Student: How does a minibinder grip a surface where greasy side chains lie among polar and charged ones? Our target is a DUF91 domain-containing protein from Gammaproteobacteria.

Target: MKKIARICWNSNGWITPSGRPGKSSNKDSYEYQNGYGHEEWLLDTTKIIDGYHYGYIQAIGKHRDTYLNQVFDVSLYSINSDTKQRWWLGEIKNLEVVSAEESERVYKQYKKNGWYKEMLSQLNSVGANIEEFKNFVTADIFSVVRYKPEDLNLLDEPQEFSADDPAVTSNYYNLKNKKVEPNLESAKGFKFVAGHTEGKSKAKRSYSDYKKEVSLLHNQLQTALYEELSQHYGADFVATEQSCGSGNRIDLVVEEDSRYSLYEIKTSSSAKSCIREALGQLMEYAFYNDDIRIDKLVIVSPHELKNSDVEYLARIKEKFSLPIEYMAYQGGIPLCLYLNQITTLSEM

Starting binder: SERERILSVAQSAIFLLMEMVFLGRGDDEIFREIREDVEELHRRVKEVPESVYDEAFEALDSAKEDPKRLKDAVVKLLRQVVELYQ

This is the structural model for those sequences.
């Protein structure tokens, strides 16, 4: 049976608790009062017992006896209460509901493996109410679902969908029948909407400080470039984070005479790497659905071109008749970013 | 501008060092790329003492055997370069 479940907001990929930001603003809610939701470990597939990851979904846990012995394909979404944005996450296939007795065995195994202590430490690190967790999350409700890691089918990135979407018409944490597919970002065509949207951390968990630093630089360049181009062309003609209809977003778009120049910002370690990566993305953005009138395709990176890069781009432009441009862009990066990166390296 | 070029080379070297430290790269290609960045800084940034460049080049010559020495020497160079623009 195909179902839909809302899970509590989390900005750590539902692997560890992320604290109060984005959680319910209702002062009477559990997650507001205690700084966590029980669902915040649902996707931590590093914790496996006999081939299963065990977790909690409130919609099932409240009515476990009703759902016991049933198997679901459960689509997951979440709502950020600070931004009101709704995010489709993916699907867990063959999700099984577990008994109170099985939950008690899992709880004991988590304690034995040190995983329960790990969860308490994670709650502490975000200022959550650890004593309420211990008192409220008893052994019999510690886990209410299980699934095999290979049955977890997350989207590459969470996809925003409308509050009016026919797939989900209620914000309640009840288990819903999935009657239709949501209208995800990947299904949206290009529609130019001027304005700046600050770059966001990907909903997928970052695994290294390297990825964090690359994202920080990218966001700094994007903001600075937006401000510069808006000053030059006018704010009504510049937009960031625009949907292209492939499920991905264009870093920055400039409109001139109902034609569009698409900018892709890359922060890889060399101009060659930036060109390689940007070309693939710009081709996708411009041509996946063929509904954008293209003026220019601009590769933006902090690197000056070497002579071999210039020759390469010239051959690509000539052989394919593509309006590719390269912009070396270093402006707007605060010196403190460089110094923080250098300090991080020196401490290793 | 010249400032922008210099800071672009510094950023390249910072990310190459991050690939060494966080991603565990230690092949000849990354050492050659770091050497190219150090050489470019050497040509453009004369305000940094020659001894700092010498130390970085010596560390590059032994990079396979002592990547920590390379990281430390290039970090020292990069800090002095970036601090010129404070």
């Amino acid at each position: 049976m195909k179902k839909i479940a809302r899970i509590c907001w989390n900005s750590n990929g539902w692997i560890t608790p992320s604290g109060r930001p984005g959680k319910s603003s209702n002062k009477d809610s559990y997650e507001y009062q205690n700084g966590y939701g029980h669902e915040e470990w649902l996707l931590d597939t590093t914790k496996i017992i006999d081939g299963y990851h065990y977790g909690y979904i409130q919609a099932i846990g409240k009515h476990r006896d009703t759902y016991l012995n049933q198997v679901f394909d459960v689509s997951l979404y979440s709502i950020n209460s600070d931004t009101k944005q709704r995010w489709w996450l993916g699907e867990i296939k063959n999700l099984e509901v577990v008994s109170a007795e099985e939950s008690e065995r899992v709880y004991k195994q988590y304690k034995k493996n040190g995983w329960y202590k790990e969860m308490l430490s994670q709650l502490n690190s975000v200022g959550a109410n650890i004593e309420e967790f211990k008192n409220f999350v008893t052994a019999d409700i510690f886990s209410v679902v299980r699934y095999k890691p290979e049955d977890l089918n997350l989207l590459d990135e969470p996809q925003e969908f409308s509050a009016d979407d026919p797939a989900v018409t209620s914000n309640y944490y009840n288990l819903k029948n999935k009657k239709v597919e949501p209208n995800l970002e990947s299904a949206k065509g290009f529609k130019f909407v001027a304005g700046h949207t600050e770059g966001k951390s990907k909903a997928k968990r970052s695994y290294s400080d390297y990825k964090k630093e690359v994202s920080l630089l990218h966001n700094q360049l994007q903001t600075a470039l937006y401000e510069e181009l808006s000053q030059h062309y006018g704010a009504d003609f510049v937009a960031t984070e625009q949907s292209c209809g492939s499920g991905n977003r264009i870093d920055l778009v400039v409109e001139e005479d109902s034609r569009y120049s698409l900018y892709e910002i890359k922060t890889s370690s060399s101009a060659k790497s930036c060109i390689r990566e940007a070309l693939g993305q710009l081709m996708e953005y411009a041509f996946y659905n063929d509904d954008i009138r293209i003026d220019k395709l601009v590769i933006v990176s902090p690197h000056e071109l070497k002579n071999s890069d210039v020759e390469y781009l010239a051959r690509i432009k000539e052989k394919f008749s593509l309006p590719i441009e390269y912009m070396a862009y270093q402006g707007g990066i605060p010196l403190c970013l460089y110094l923080n990166q250098i300090t991080t390296l020196s401490e290793m | 501008s010249e400032r922008e070029r210099i800071l672009s080379v510094a950023q390249s070297a910072i990310f190459l060092l991050m690939e060494m430290v966080f991603l565990g790269r230690g092949d000849d290609e990354i050492f050659r790329e770091i050497r190219e960045d150090v050489e470019e800084l050497h040509r453009r940034v004369k305000e940094v003492p020659e001894s700092v460049y010498d130390e970085a080049f010596e560390a590059l010559d032994s990079a396979k055997e002592d990547p920590k020495r390379l990281k430390d020497a290039v970090v020292k160079l990069l800090r002095q370069v970036v601090e010129l623009y404070q």

Tutor: It must cover the hydrophobic parts without stranding polar groups. All structures and binding effects here are computed, with nothing measured. Substitutions are always in the binder, and the residues they touch are the target's.

Student: The first candidate has valine in place of Leu7, leucine in place of Gln11 and serine in place of Leu78. The original leucines touch Leu335 and Ile342 respectively, and Gln11 hydrogen-bonds to Gln341.

Tutor: It is disfavored by the calculation, and no reliable pose emerges. Smaller side chains or the lost amide could be responsible.

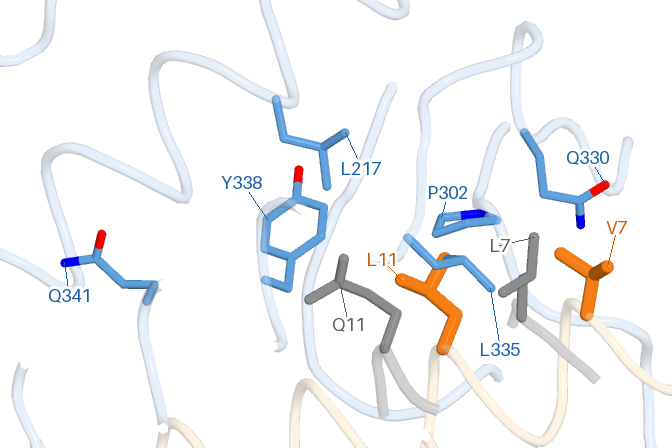
Leucine in place of Gln11 and valine in place of Leu7 near target Leu335 and Gln341, with old side chains gray, new ones orange and target residues blue. Throughout, dashed lines are the polar contacts of just the one model drawn; a bond that most other predictions lack is treated as absent in the text.

Student: What about methionine in place of Glu19, alanine in place of Lys71 and glutamine in place of Arg79? The originals hydrogen-bond to Ser269, the Leu345 backbone and Thr343, respectively.

Tutor: The predicted effect is strongly negative. The binder's placement becomes uncertain, perhaps because several polar anchors change together.

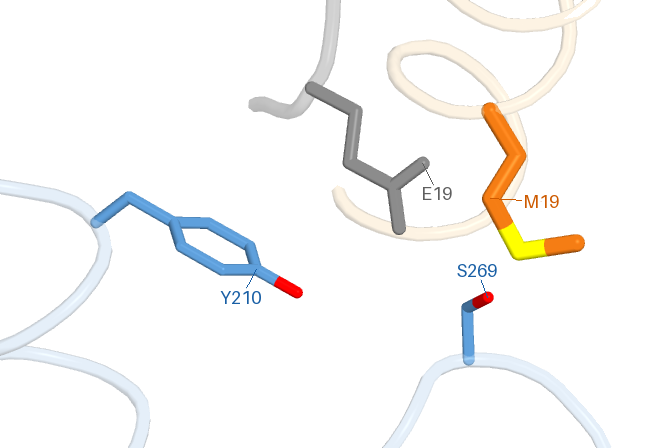
Methionine in place of Glu19, overlaid on the earlier pose beside target Tyr210 and Ser269.

Student: And lysine in place of Arg5, which grazes Glu304 from helix 1?

Tutor: The prediction is essentially unchanged, so arginine stays. Lysine also just brushes Glu304, and keeping the charge at a peripheral position probably alters little.

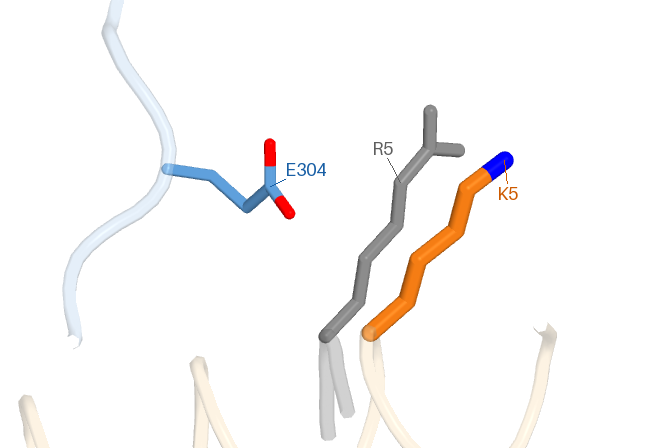
Lysine in place of Arg5 near target Glu304.

Student: Helix 4 next: tryptophan in place of Leu78, which rests against Ile342?

Tutor: That is expected to be a much weaker binder. There is no dependable pose, but the indole may be too bulky here.

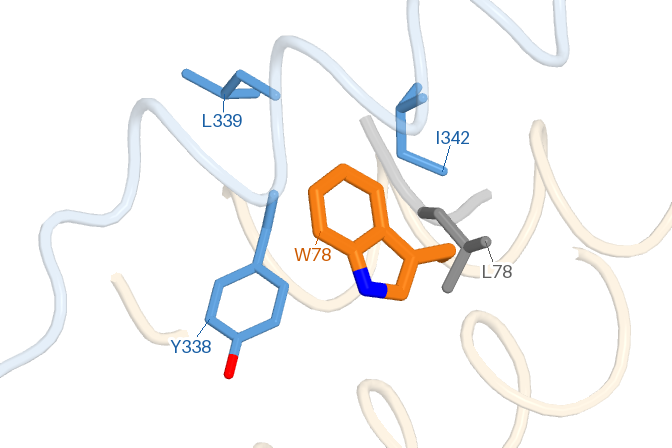
Tryptophan in place of Leu78 near target Tyr338, Leu339 and Ile342.

Student: Consider phenylalanine in place of both Glu4 and Leu17, with methionine in place of Gln11. Glu4 skims Gln330, Leu17 touches Leu345, and Gln11 bonds to Gln341.

Tutor: The predicted effect is about neutral, so none is kept. The pose shifts: Phe4 lies against Glu304 and Ala328 through Gln330, Met11 meets Pro302, Gln330 and Leu335, and Phe17 meets Ile342. New packing may offset lost contacts with Gln341.

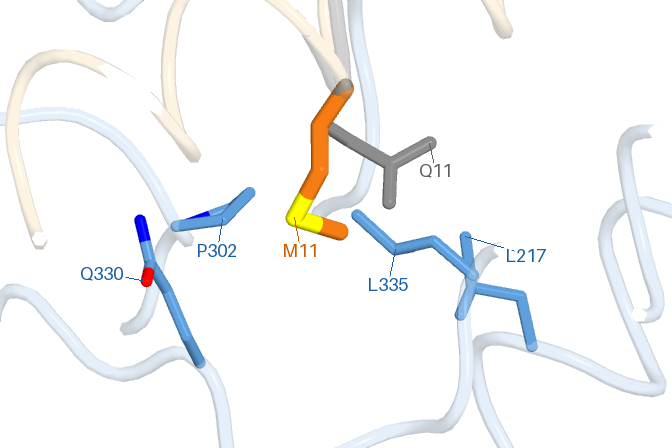
Methionine in place of Gln11 near target Pro302, Gln330 and Leu335, with the old binder overlaid on the new pose.

Student: Take alanine in place of Ile14, isoleucine in place of Leu23 and arginine in place of Lys71. Ile14 meets Gln341 and Ile342, Leu23 meets Tyr210, and Lys71 bonds to the Leu345 backbone.

Tutor: This candidate is heavily disfavored by the calculation and cannot be placed reliably. Alanine might leave a cavity, though its effect isn't isolated.

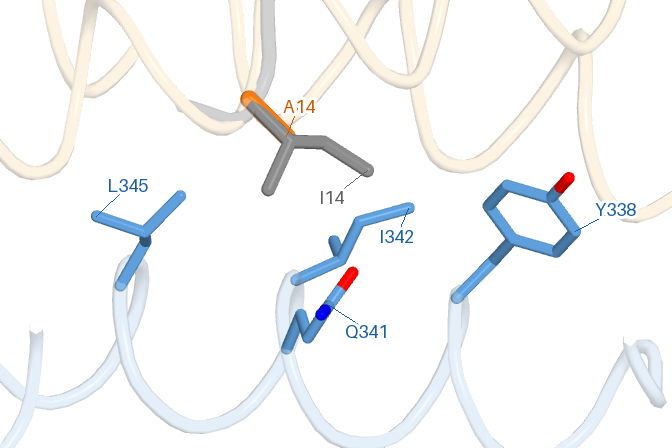
Alanine in place of Ile14, overlaid on the earlier pose beside target Gln341 and Ile342.

Student: How about tyrosine in place of Leu7, against Leu335?

Tutor: Weaker binding is expected. The pose is uncertain, though the ring could crowd this spot.

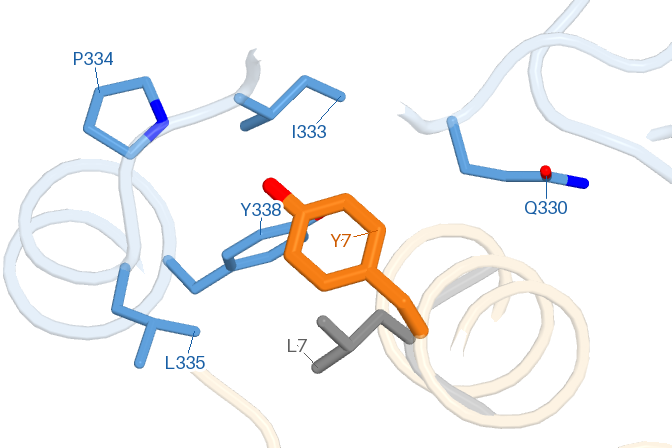
Tyrosine in place of Leu7, overlaid on the earlier pose near target Gln330, Leu335 and Tyr338.

Student: And leucine in place of Phe15, which contacts Val214, Leu217, Thr267 and Ser269 from helix 1?

Tutor: It is favored by the calculation and becomes the working design. Leucine keeps Leu217 and Ser269, while binder Glu29 gains a salt bridge to Lys272. A smaller hydrophobic group may let the helix settle more comfortably.

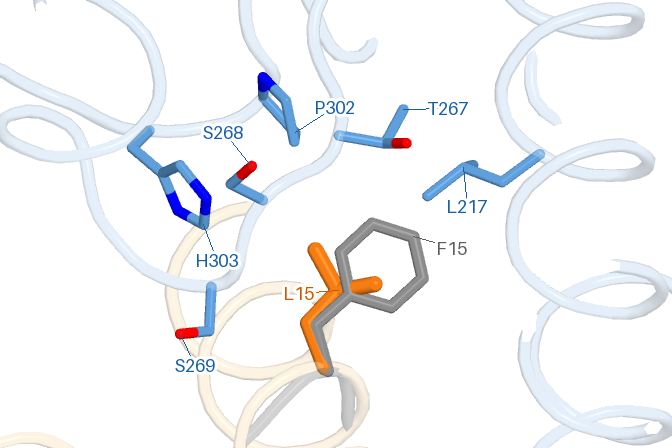
Leucine in place of Phe15 near target Leu217 and Ser269, with the old binder overlaid on the new pose.

Student: Next come leucine in place of Ser8, valine in place of Ala10 and phenylalanine in place of Tyr85. Ser8 bonds to the Pro302 backbone and touches Gln330, Ala10 has no steady partner, and Tyr85 touches Leu335.

Tutor: The predicted effect is positive, and all three carry forward. Leu8 covers Pro302, Glu304, Tyr329 and Gln330, Val10 reaches Tyr338, and Phe85 keeps Leu335. Extra buried surface plausibly outweighs the lost hydrogen bond, but no single substitution can take the credit.

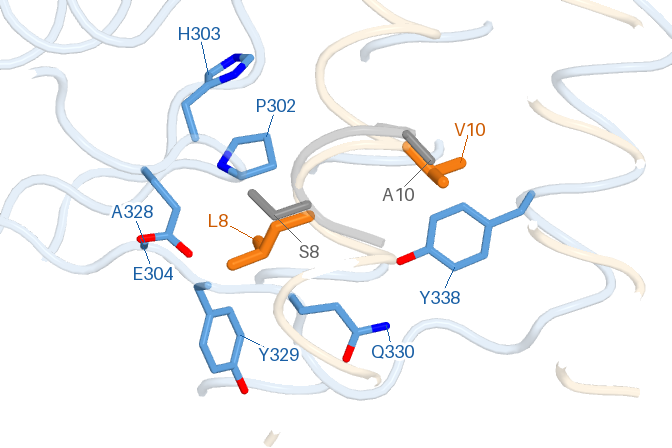
Leucine in place of Ser8 and valine in place of Ala10 near target Pro302, Tyr329 and Tyr338.

Student: What of methionine in place of Gln11 with phenylalanine in place of Lys71? Gln11 still bonds to Gln341, and Lys71 now bonds to the backbones of Leu345 and Ser346.

Tutor: This is expected to be a weaker binder than the working design. The pose shifts, with Met11 against Pro302, Gln330, Ile333 and Leu335, and Phe71 against Ile342, Thr343 and Ser346. That packing apparently fails to repay the lost hydrogen bonds.

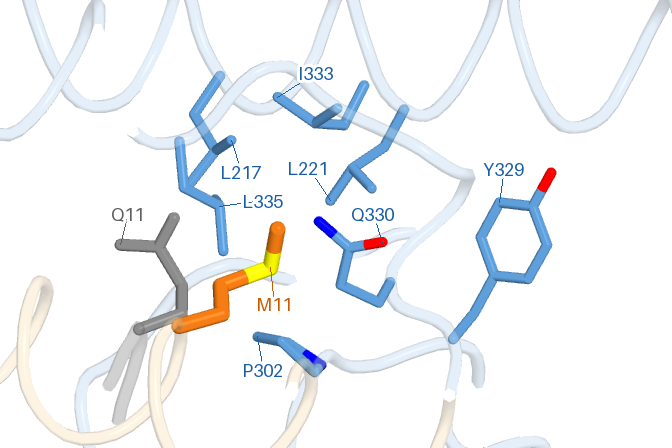
Methionine in place of Gln11 near target Pro302, Ile333 and Leu335.

Student: And tryptophan in place of Leu7, which now touches Gln330, Leu335 and Tyr338?

Tutor: The calculation strongly disfavors it. Tryptophan keeps those partners, but binder Phe85 loses Leu335 and binder Met18 loses Leu345. Its bulk may disturb packing elsewhere.

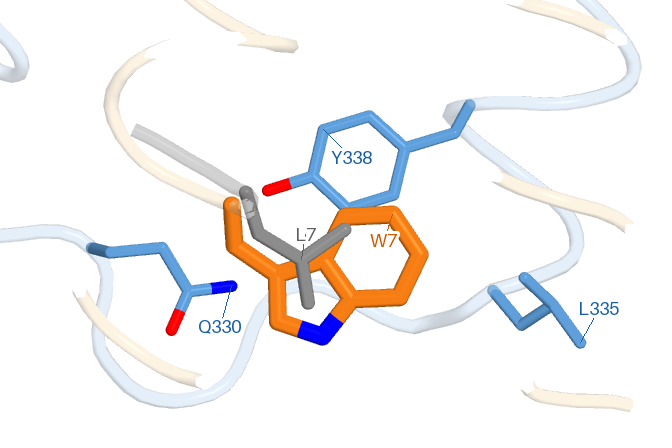
Tryptophan in place of Leu7 near target Gln330, Leu335 and Tyr338.

Student: Suppose we have glutamine in place of Leu15, which touches Leu217 and Ser269, and valine in place of Lys71, which bonds to the target backbone?

Tutor: Much weaker binding is predicted. Gln15 retains only Ser269, and Val71 hardly reaches Leu345. Glutamine probably suits Leu217 poorly, and valine's side chain cannot hydrogen-bond, so either could contribute.

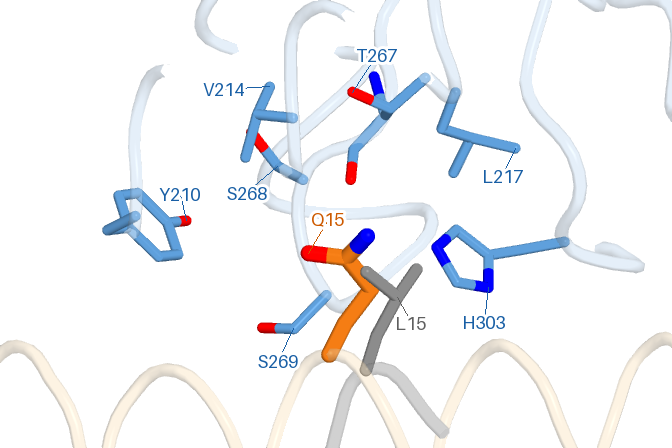
Glutamine in place of Leu15 near target Leu217 and Ser269.

Student: What about asparagine in place of Asp37 on helix 2 and arginine in place of Lys64 on helix 3? Neither original touches the target consistently.

Tutor: The pair is favored by the calculation and joins the working design. Asn37 has no steady partner, Arg64 merely grazes Glu181, and binder Ser12 gains a hydrogen bond to the Pro302 backbone. These contacts don't clearly explain the gain.

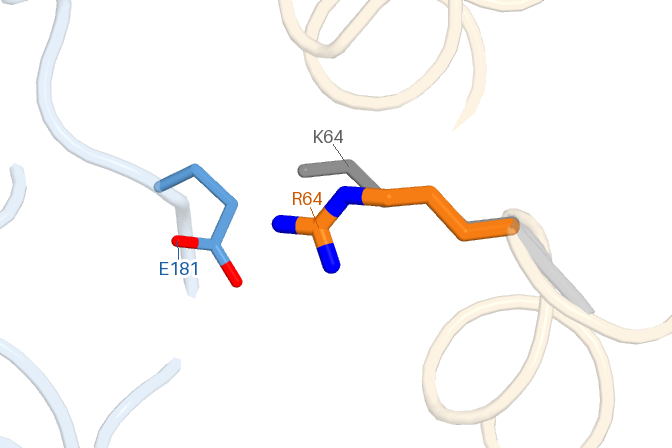
Arginine in place of Lys64 near target Glu181, with the old binder overlaid on the new pose.

Student: And tyrosine in place of both Val21 and Leu23? Val21 touches Leu345 and Met348, while Leu23 touches Tyr207 and Tyr210.

Tutor: Here the predicted effect is negative. Tyr21 keeps only Met348 and Tyr23 only Tyr210, suggesting that one or both rings fit less well.

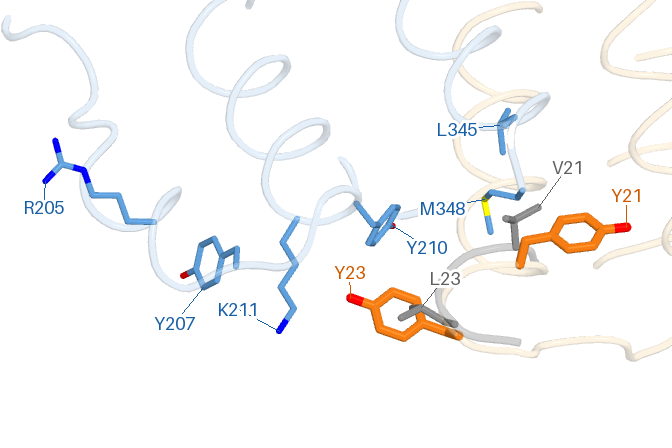
Tyrosine in place of Val21 and Leu23 near target Tyr207, Tyr210, Leu345 and Met348.

Student: Which design is best overall?

Tutor: The one carrying Leu8, Val10, Leu15, Asn37, Arg64 and Phe85. It is expected to be a much stronger binder than the starting design, and its interface is confidently modelled.

Final binder: SERERILLVVQSAILLLMEMVFLGRGDDEIFREIRENVEELHRRVKEVPESVYDEAFEALDSAREDPKRLKDAVVKLLRQVVELFQ

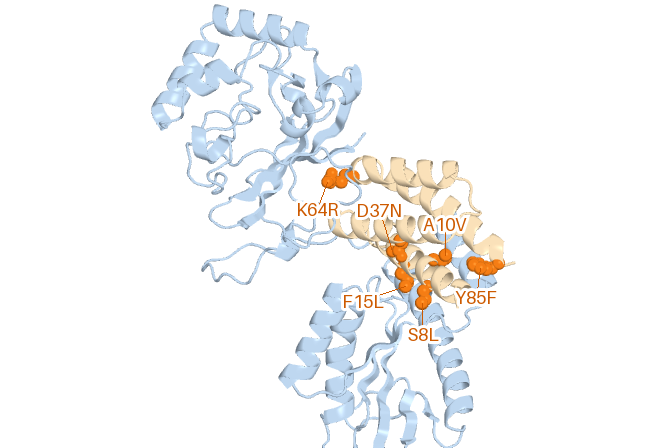
The final complex, with the target pale blue, the binder pale orange and side chains that differ from the start as orange spheres.

Student: So what does this target want from a binder?

Tutor: The predictions favor a hydrophobic face built from helices 1 and 4. On helix 1, that means leucine at 7 and 15, with Leu8, Val10, Ile14, Met18, Val21, Phe22 and Leu23 extending the contact. On helix 4, Leu78, Val82 and Phe85 cover the target helix from Leu335 to Ile342.

The favored designs also keep polar partners: binder Gln11 for Gln341, Glu19 for Ser269, Lys71 for the backbone around Leu345, Arg79 for Thr343, and helix 2 glutamates for Lys272 and Lys306. Their individual worth remains uncertain.

The calculations argue against tyrosine or tryptophan at 7 and tryptophan at 78, and prefer leucine to phenylalanine at 15. More tentatively, since these substitutions come in groups, they discourage shrinking Ile14, making position 15 polar, putting tyrosines at 21 and 23, or replacing Lys71.